Nanobody substitutions against ribosomal protein uL18

The target was large ribosomal subunit protein uL18 from Acholeplasma laidlawii.

Target sequence: MINKKSSNETRQKRHLRIRKHVIGTPDRPRLNVFRSNTAIYVQIINDETHNTLTSANTKELKVGANIEGAAALGKAVAEQALKLGITKVVFDRGGYLYHGRIKALADAARAAGLEF

Starting nanobody, numbered sequentially along the chain: QVQLVESGGGSVQAGGSLRLSCVASGDISSFFRMGWFRQAPGKEREGVAALAVRNGVTYYADSVKGRFTVSLDNAKNTVYLQMNSLKPEDTALYYCAAKKYVTASLLTVSEFAYWGQGTQVTVSA

Here is the predicted structure of the unmutated complex.
């Protein structure tokens, strides 16, 4: 039976997903994105110490979990990072596709001055 | 190995000005944050001012905001502290410090790994 490829592909995808967790360096912390049903969350993380350097979410900003809210969130977290002197990050899209809300967040963060 | 050397300390009357300099022996661009700390007799060392090396954003303790200015001259590998409107309570040993590690805290003494020897500032009434 030849469906072993589909089972092996599933295992390899899980393995690749584990390895796709982007690891920031002391020089470039990781900008991580997570979506729930009602909110979008971002953190900037020092992976060496496992400490969150700054964070924001759409609920705190009182904006929707939509494209406009994602852009506001990207701007907010970028401004917070820049106030700490953090200019370069590694973007971790959290396993989400790079379009829609995730893209809007990233574009706004870049427009606000964060490099990635 | 990086060394930090302060200069510009001295005695001044209240209301006067001084400019401290801190020259780094190594490439200053390798630091995340540089700043100034001070220690008055019988007190703990406290943060005064700092700047982020990459984007020049500055931070000040409330007690010096509006009077002190921290700045960076990359070409000279030098961080400055311009101190205006000095008060007797500014009397302290002033240290230049630096850190390479990206952290959220701005002026936490224990997070700075590189220190100068200090330069004395004395402000008389």
């Amino acid at each position: 039976m030849i469906n072993k490829k589909s089972s092996n592909e599933t295992r390899q995808k899980r393995h690749l997903r584990i390895r796709k967790h982007v690891i920031g360096t002391p020089d470039r912390p990781r900008l991580n994105v997570f979506r729930s049903n009602t909110a979008i969350y971002v953190q900037i993380i020092n992976d060496e110490t496992h400490n969150t350097l700054t964070s924001a979410n759409t609920k705190e900003l009182k904006v929707g979990a939509n494209i406009e809210g994602a852009a506001a969130l990207g701007k907010a977290v970028a401004e917070q990072a820049l106030k700490l002197g953090i200019t370069k990050v590694v973007f971790d899209r959290g396993g989400y596709l790079y379009h829609g809300r995730i893209k809007a967040l990233a574009d706004a963060a870049r427009a606000a001055g964060l490099e990635f | 190995q990086v060394q930090l050397v302060e200069s510009g300390g001295g005695s001044v009357q209240a209301g006067g000005s001084l400019r401290l300099s801190c020259v780094a022996s190594g490439d200053i661009s390798s630091f995340f944050r540089m700043g100034w700390f001070r220690q008055a007799p019988g007190k703990e060392r406290e943060g005064v001012a700092a700047l982020a090396v990459r984007n020049g954003v500055t931070y000040y303790a409330d007690s010096v905001k509006g009077r002190f200015t921290v700045s960076l001259d990359n070409a000279k590998n030098t961080v400055y502290l311009q101190m205006n409107s000095l008060k007797p309570e500014d009397t302290a040993l002033y240290y230049c410090a630096a850190k390479k590690y990206v952290t959220a805290s701005l002026l936490t003494v224990s997070e700075f790994a590189y220190w100068g020897q200090g330069t004395q500032v004395t402000v008389s009434a």

All structures and changes in binding described here came from prediction, not measurement.

The first step was R54Q+Y101H+T103M. In the binder's CDR2, R54 had formed a salt bridge with target D27 and a hydrogen bond to its backbone. In CDR3, Y101 had rested on target P26, and T103 had grazed target L53. The combination was predicted to be deleterious, so the starting nanobody remained the best design so far. The variant could not be placed reliably on the target. Glutamine has no charge to pair with aspartate, which may explain part of the loss.

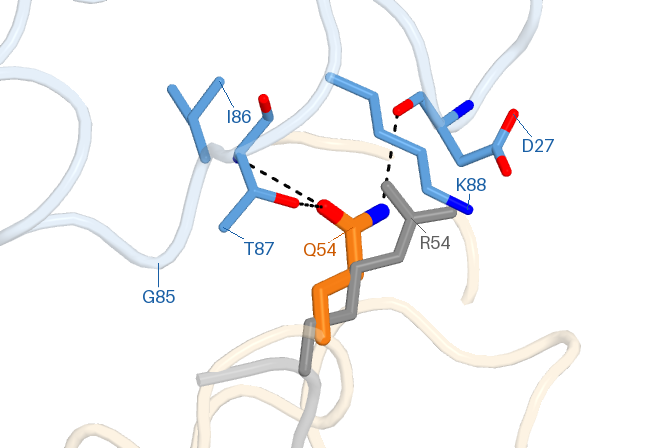
R54Q, with the old side chain gray, the new one orange, and target D27, G85, I86, T87 and K88 blue. In every panel, a dashed line is a polar contact in that particular model; a bond that most other predictions lack is treated as absent in the text.

Next came F32T+N55Q. F32, in CDR1, had covered target G85 and I86, while N55, in CDR2, had hydrogen-bonded to the backbone of target L82 and touched T87. This pair was expected to hurt badly, and its contacts were uncertain. Glycine leaves room for a flat ring to approach the backbone, a space that threonine would probably fill poorly. Glutamine's extra carbon may also have misplaced the amide.

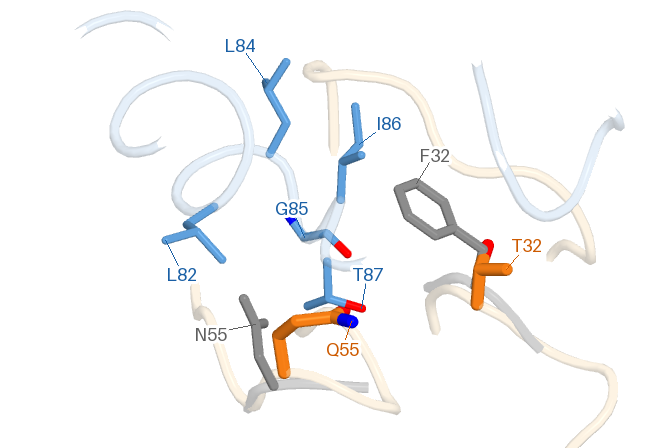
F32T+N55Q laid onto the earlier pose, near target L82, G85, I86 and T87.

The third step, V57A+Y59P+T103V, changed two CDR2 residues that had leaned on target K83, along with the peripheral T103. Y59 had also hydrogen-bonded to the target backbone at K83, L84 and G85. The predicted effect was strongly deleterious, with no dependable binding orientation. Alanine offers less surface than valine, and proline, which lacks a backbone NH, might have distorted the binder's own strand.

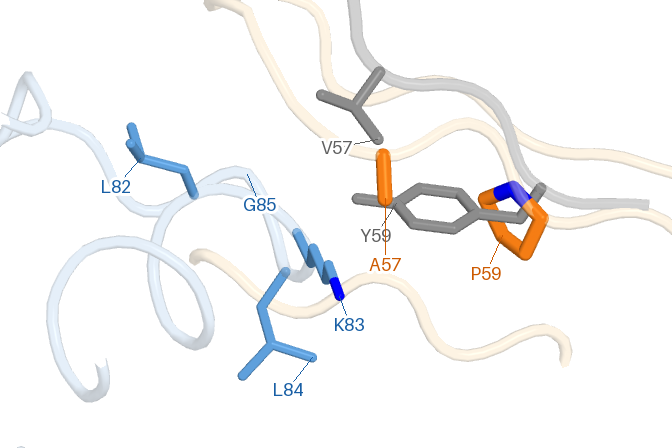
V57A+Y59P laid onto the earlier pose, beside target K83, L84 and G85.

F32L+N55K+Y101Q altered all three CDRs, at residues that had met target G85 and I86, L82 and T87, and P26, respectively. It was expected to hurt greatly, and no trustworthy complex emerged. Leucine is hydrophobic but not flat, and lysine cannot mimic a short neutral amide. Either difference could have mattered, but their effects could not be separated.

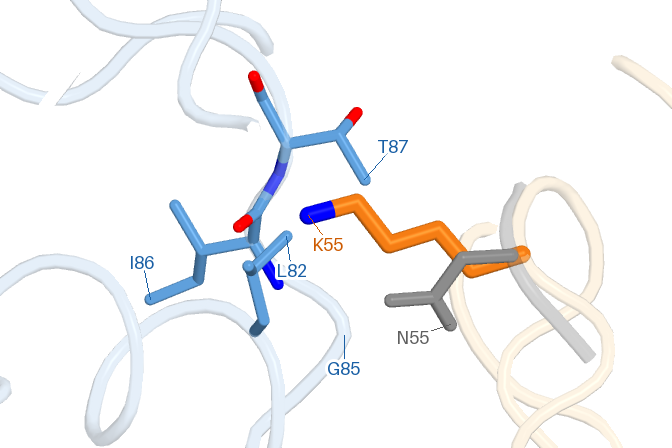
N55K laid onto the earlier pose, with target L82, G85, I86 and T87.

In N55H+Y59R+T103I, the replaced N55 and Y59 had hydrogen-bonded along the target backbone from L82 to G85, and T103 had brushed target L53. The set was predicted to be highly deleterious, leaving the new contacts unresolved. Hydrogen bonds to a backbone depend closely on distance and angle, which histidine and arginine may have failed to match despite being capable donors.

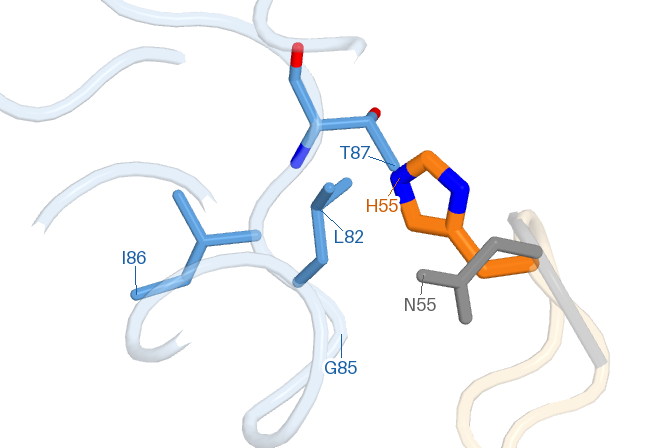
N55H laid onto the earlier pose, facing target L82, G85, I86 and T87.

The sixth step, N55S+T103S, shrank the binder residue bonded to target L82 and the one skimming target L53. These substitutions were expected to hurt severely. The variant had no well-defined position on the target. Since T103 had made so little contact, a serine too short to replace N55 seemed the likelier cause, although neither substitution was tested alone.

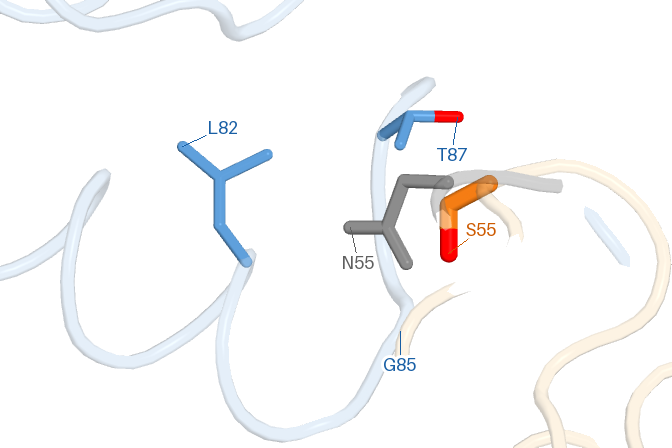
N55S beside target L82, G85 and T87.

R54E+Y101R replaced the salt-bridge partner of target D27 and the ring lying against target P26. A strongly deleterious effect was predicted, and the interface could not be modelled with confidence. Glutamate at position 54 would present a negative charge to an aspartate, plausibly turning attraction into repulsion.

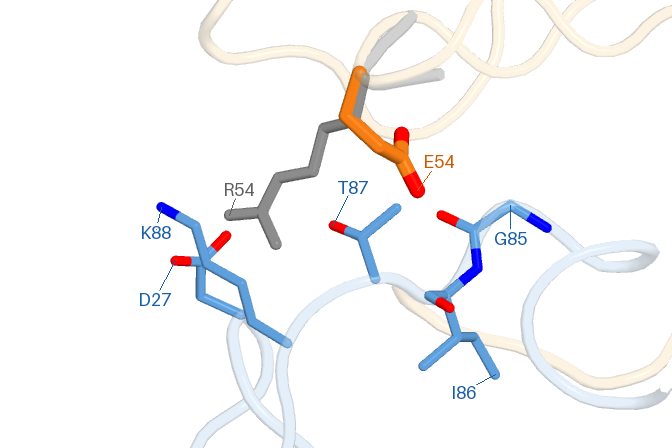
R54E laid onto the earlier pose, with target D27, T87 and K88.

R54H+N55Y+Y101I followed, at binder residues that had engaged target D27, L82 and T87, and P26, respectively. It was expected to hurt substantially and gave no credible arrangement of the two proteins. Histidine is mostly uncharged at neutral pH and tyrosine is much bulkier than asparagine, so neighbouring polar contacts in CDR2 may have been lost together.

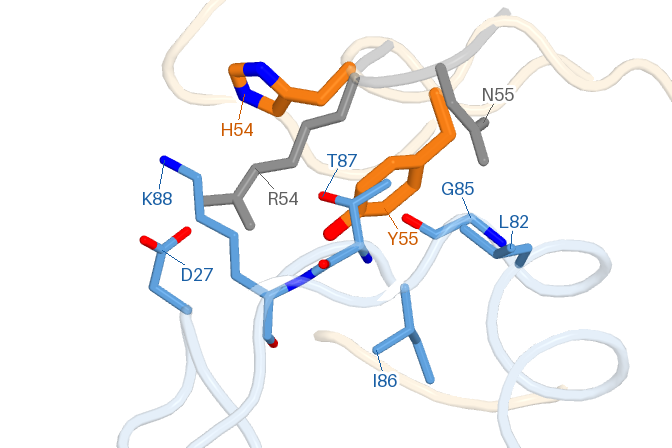
R54H+N55Y laid onto the earlier pose, near target D27, L82 and T87.

The ninth step was R33F+V102W. R33, in CDR1, had hydrogen-bonded to the backbone of target L84. V102, in CDR3, had bonded through its own backbone to target N46 and nestled against I86. The pair was predicted to be very deleterious, with no reliable contacts to inspect. Phenylalanine's side chain cannot donate a conventional hydrogen bond, and tryptophan may have been too large for the space valine occupied.

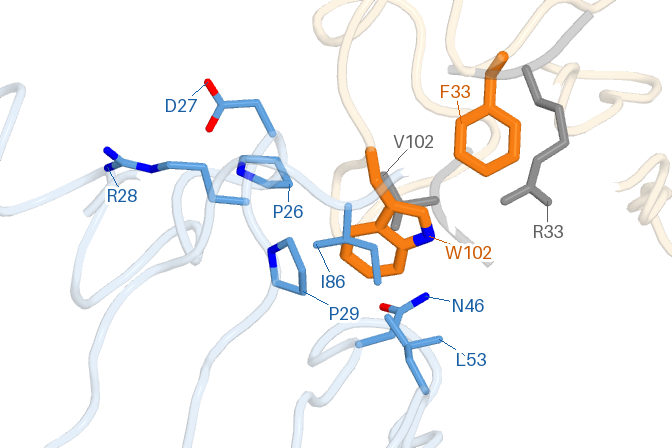
R33F+V102W with target P26, D27, N46, L53 and I86.

F32E+Y101D+L106G put acids in place of the rings on target G85, I86 and P26, and removed a CDR3 leucine that had only just reached target L84. This was expected to hurt a great deal, and the binding geometry was unclear. Pressing glutamate against a largely nonpolar patch would probably strip water from its charge without compensation, while glycine may have loosened CDR3.

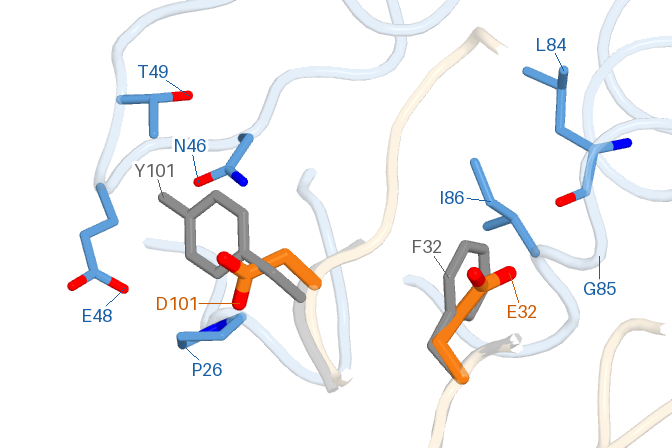
F32E+Y101D laid onto the earlier pose, with target P26, E48, G85 and I86.

Y101R+S105Y+L106E stayed within CDR3, where Y101 had touched target P26, S105 had made no lasting contact, and L106 had grazed target L84. The result was predicted to be sharply deleterious, so the starting nanobody was still the best design so far. No convincing placement was found. A charged glutamate beside the target's hydrophobic leucine was one possible cause.

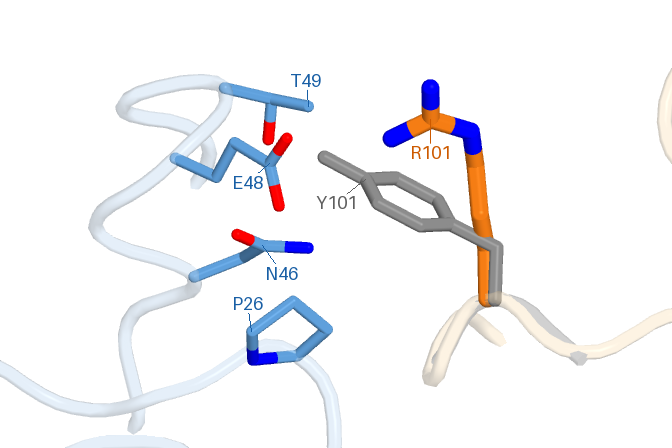
Y101R laid onto the earlier pose, near target P26, N46, E48 and T49.

The twelfth step, S105P+L106W+E111D, also lay in CDR3. Neither S105 nor E111 had touched the target consistently, and L106 had lightly met target L84. The combination was predicted to be strongly beneficial and became the best design so far, with all three substitutions carried forward.

W106 now sat against target L84, whereas P105 and D111 made no persistent contact. Elsewhere, binder N55 gained contact with target G85 and binder V102 with target L53. Binder Y59 lost its hydrogen bonds to target K83 and L84, suggesting that they were dispensable. The broad tryptophan ring probably covered hydrophobic surface that leucine had scarcely reached, and proline may have stiffened the loop, but no single substitution could be given the credit.

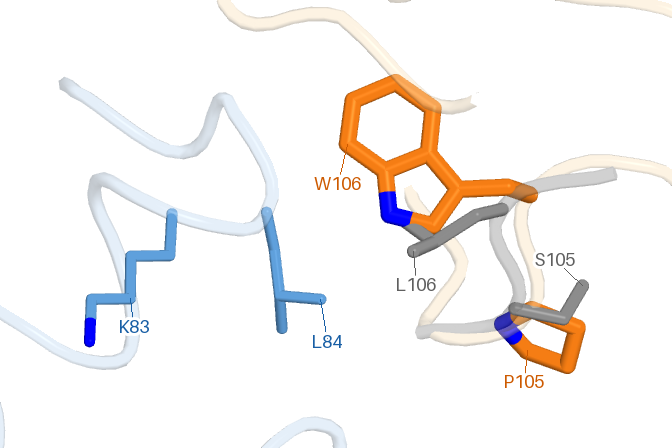
S105P+L106W beside target K83 and L84.

R33E+A52N was made on this new background. R33 had bonded to the backbone of target L84, and A52, in CDR2, had fitted against target G85. The pair was expected to hurt heavily and was dropped. Its contacts could not be established. Backbone carbonyls at the end of a helix generally favor donors and positive charge, and glutamate offers neither. Asparagine may also have crowded the close approach to the target's glycine.

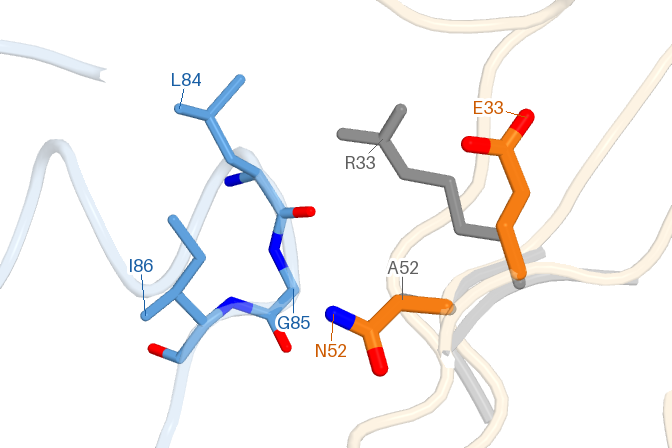
R33E+A52N laid onto the earlier pose, with target L84, G85 and I86.

R33V+Y101G replaced the same partner of target L84, together with a tyrosine that by then lay across target P26, E48 and T49. It was predicted to be markedly deleterious, leaving the best design so far unchanged. The modelled complex was too uncertain to interpret. Like phenylalanine and glutamate, valine lacks arginine's hydrogen-bond donors, a plausible common cause, although each came with another substitution.

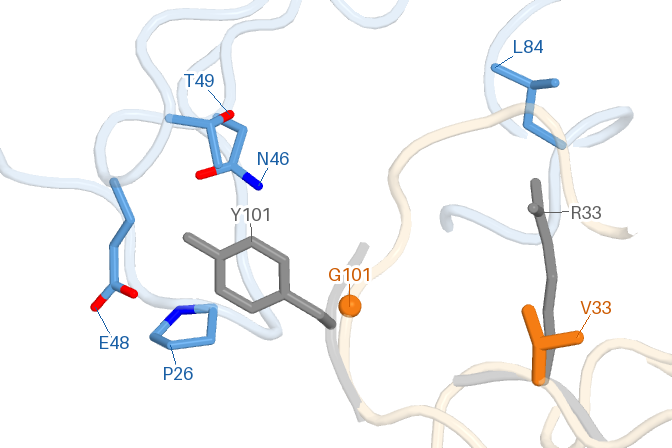
R33V+Y101G laid onto the earlier pose, near target P26, E48, T49 and L84.

The fifteenth step was K99Q+Y101K, both in CDR3. K99 had had no regular partner on the target, while Y101 had rested on target P26, E48 and T49. The pair was expected to help and was kept. Neither Q99 nor K101 held a stable contact, and binder V102 lost both a backbone hydrogen bond with target P26 and its packing against L53. The contacts therefore did not explain the gain, though they suggested that the tyrosine ring was not required here.

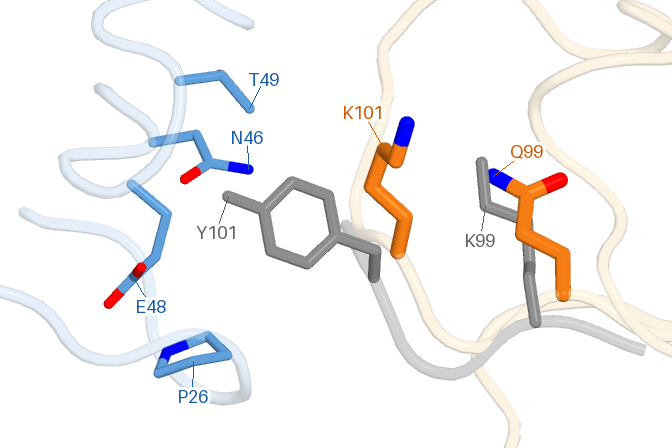
K99Q+Y101K with target P26, N46, E48 and T49.

The best design overall carried K99Q+Y101K+S105P+L106W+E111D. It was predicted to be a large improvement on the start, with moderate confidence in its modelled interface.

Final sequence: QVQLVESGGGSVQAGGSLRLSCVASGDISSFFRMGWFRQAPGKEREGVAALAVRNGVTYYADSVKGRFTVSLDNAKNTVYLQMNSLKPEDTALYYCAAQKKVTAPWLTVSDFAYWGQGTQVTVSA

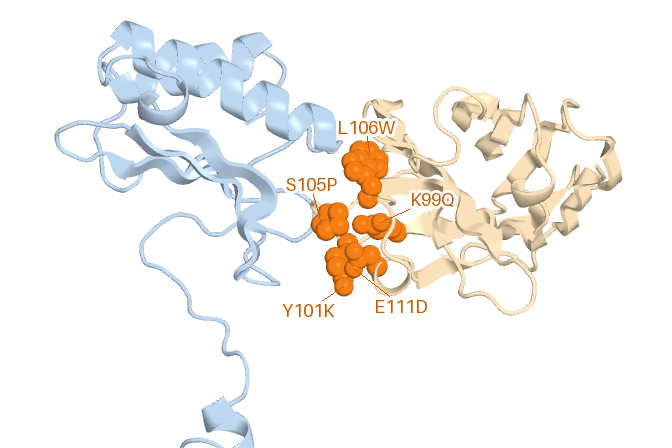
The whole final complex, with the target pale blue, the binder pale orange, and side chains that differ from the start as orange spheres.

The predictions favored a binder that gripped the target's helix end and following loop, L82 to T87. On the binder, this meant hydrogen bonds to the target backbone from R33 and the short amide of N55, a flat ring at F32 and a small A52 against target G85, and a nonpolar V57 on target K83. Around these, positive R54 paired with target D27, compact V102 met target N46 and I86, A104 touched target L53, and a large aromatic W106 covered target L84. Binder Y59 and Y101 were less clearly needed as contacts.

The predictions disfavored combinations that put acids at binder positions 32, 33, 54 or 106, replaced R33 or N55, enlarged A52 or V102, or placed proline at 59. Because every step changed several residues, these preferences for individual positions remained inferences.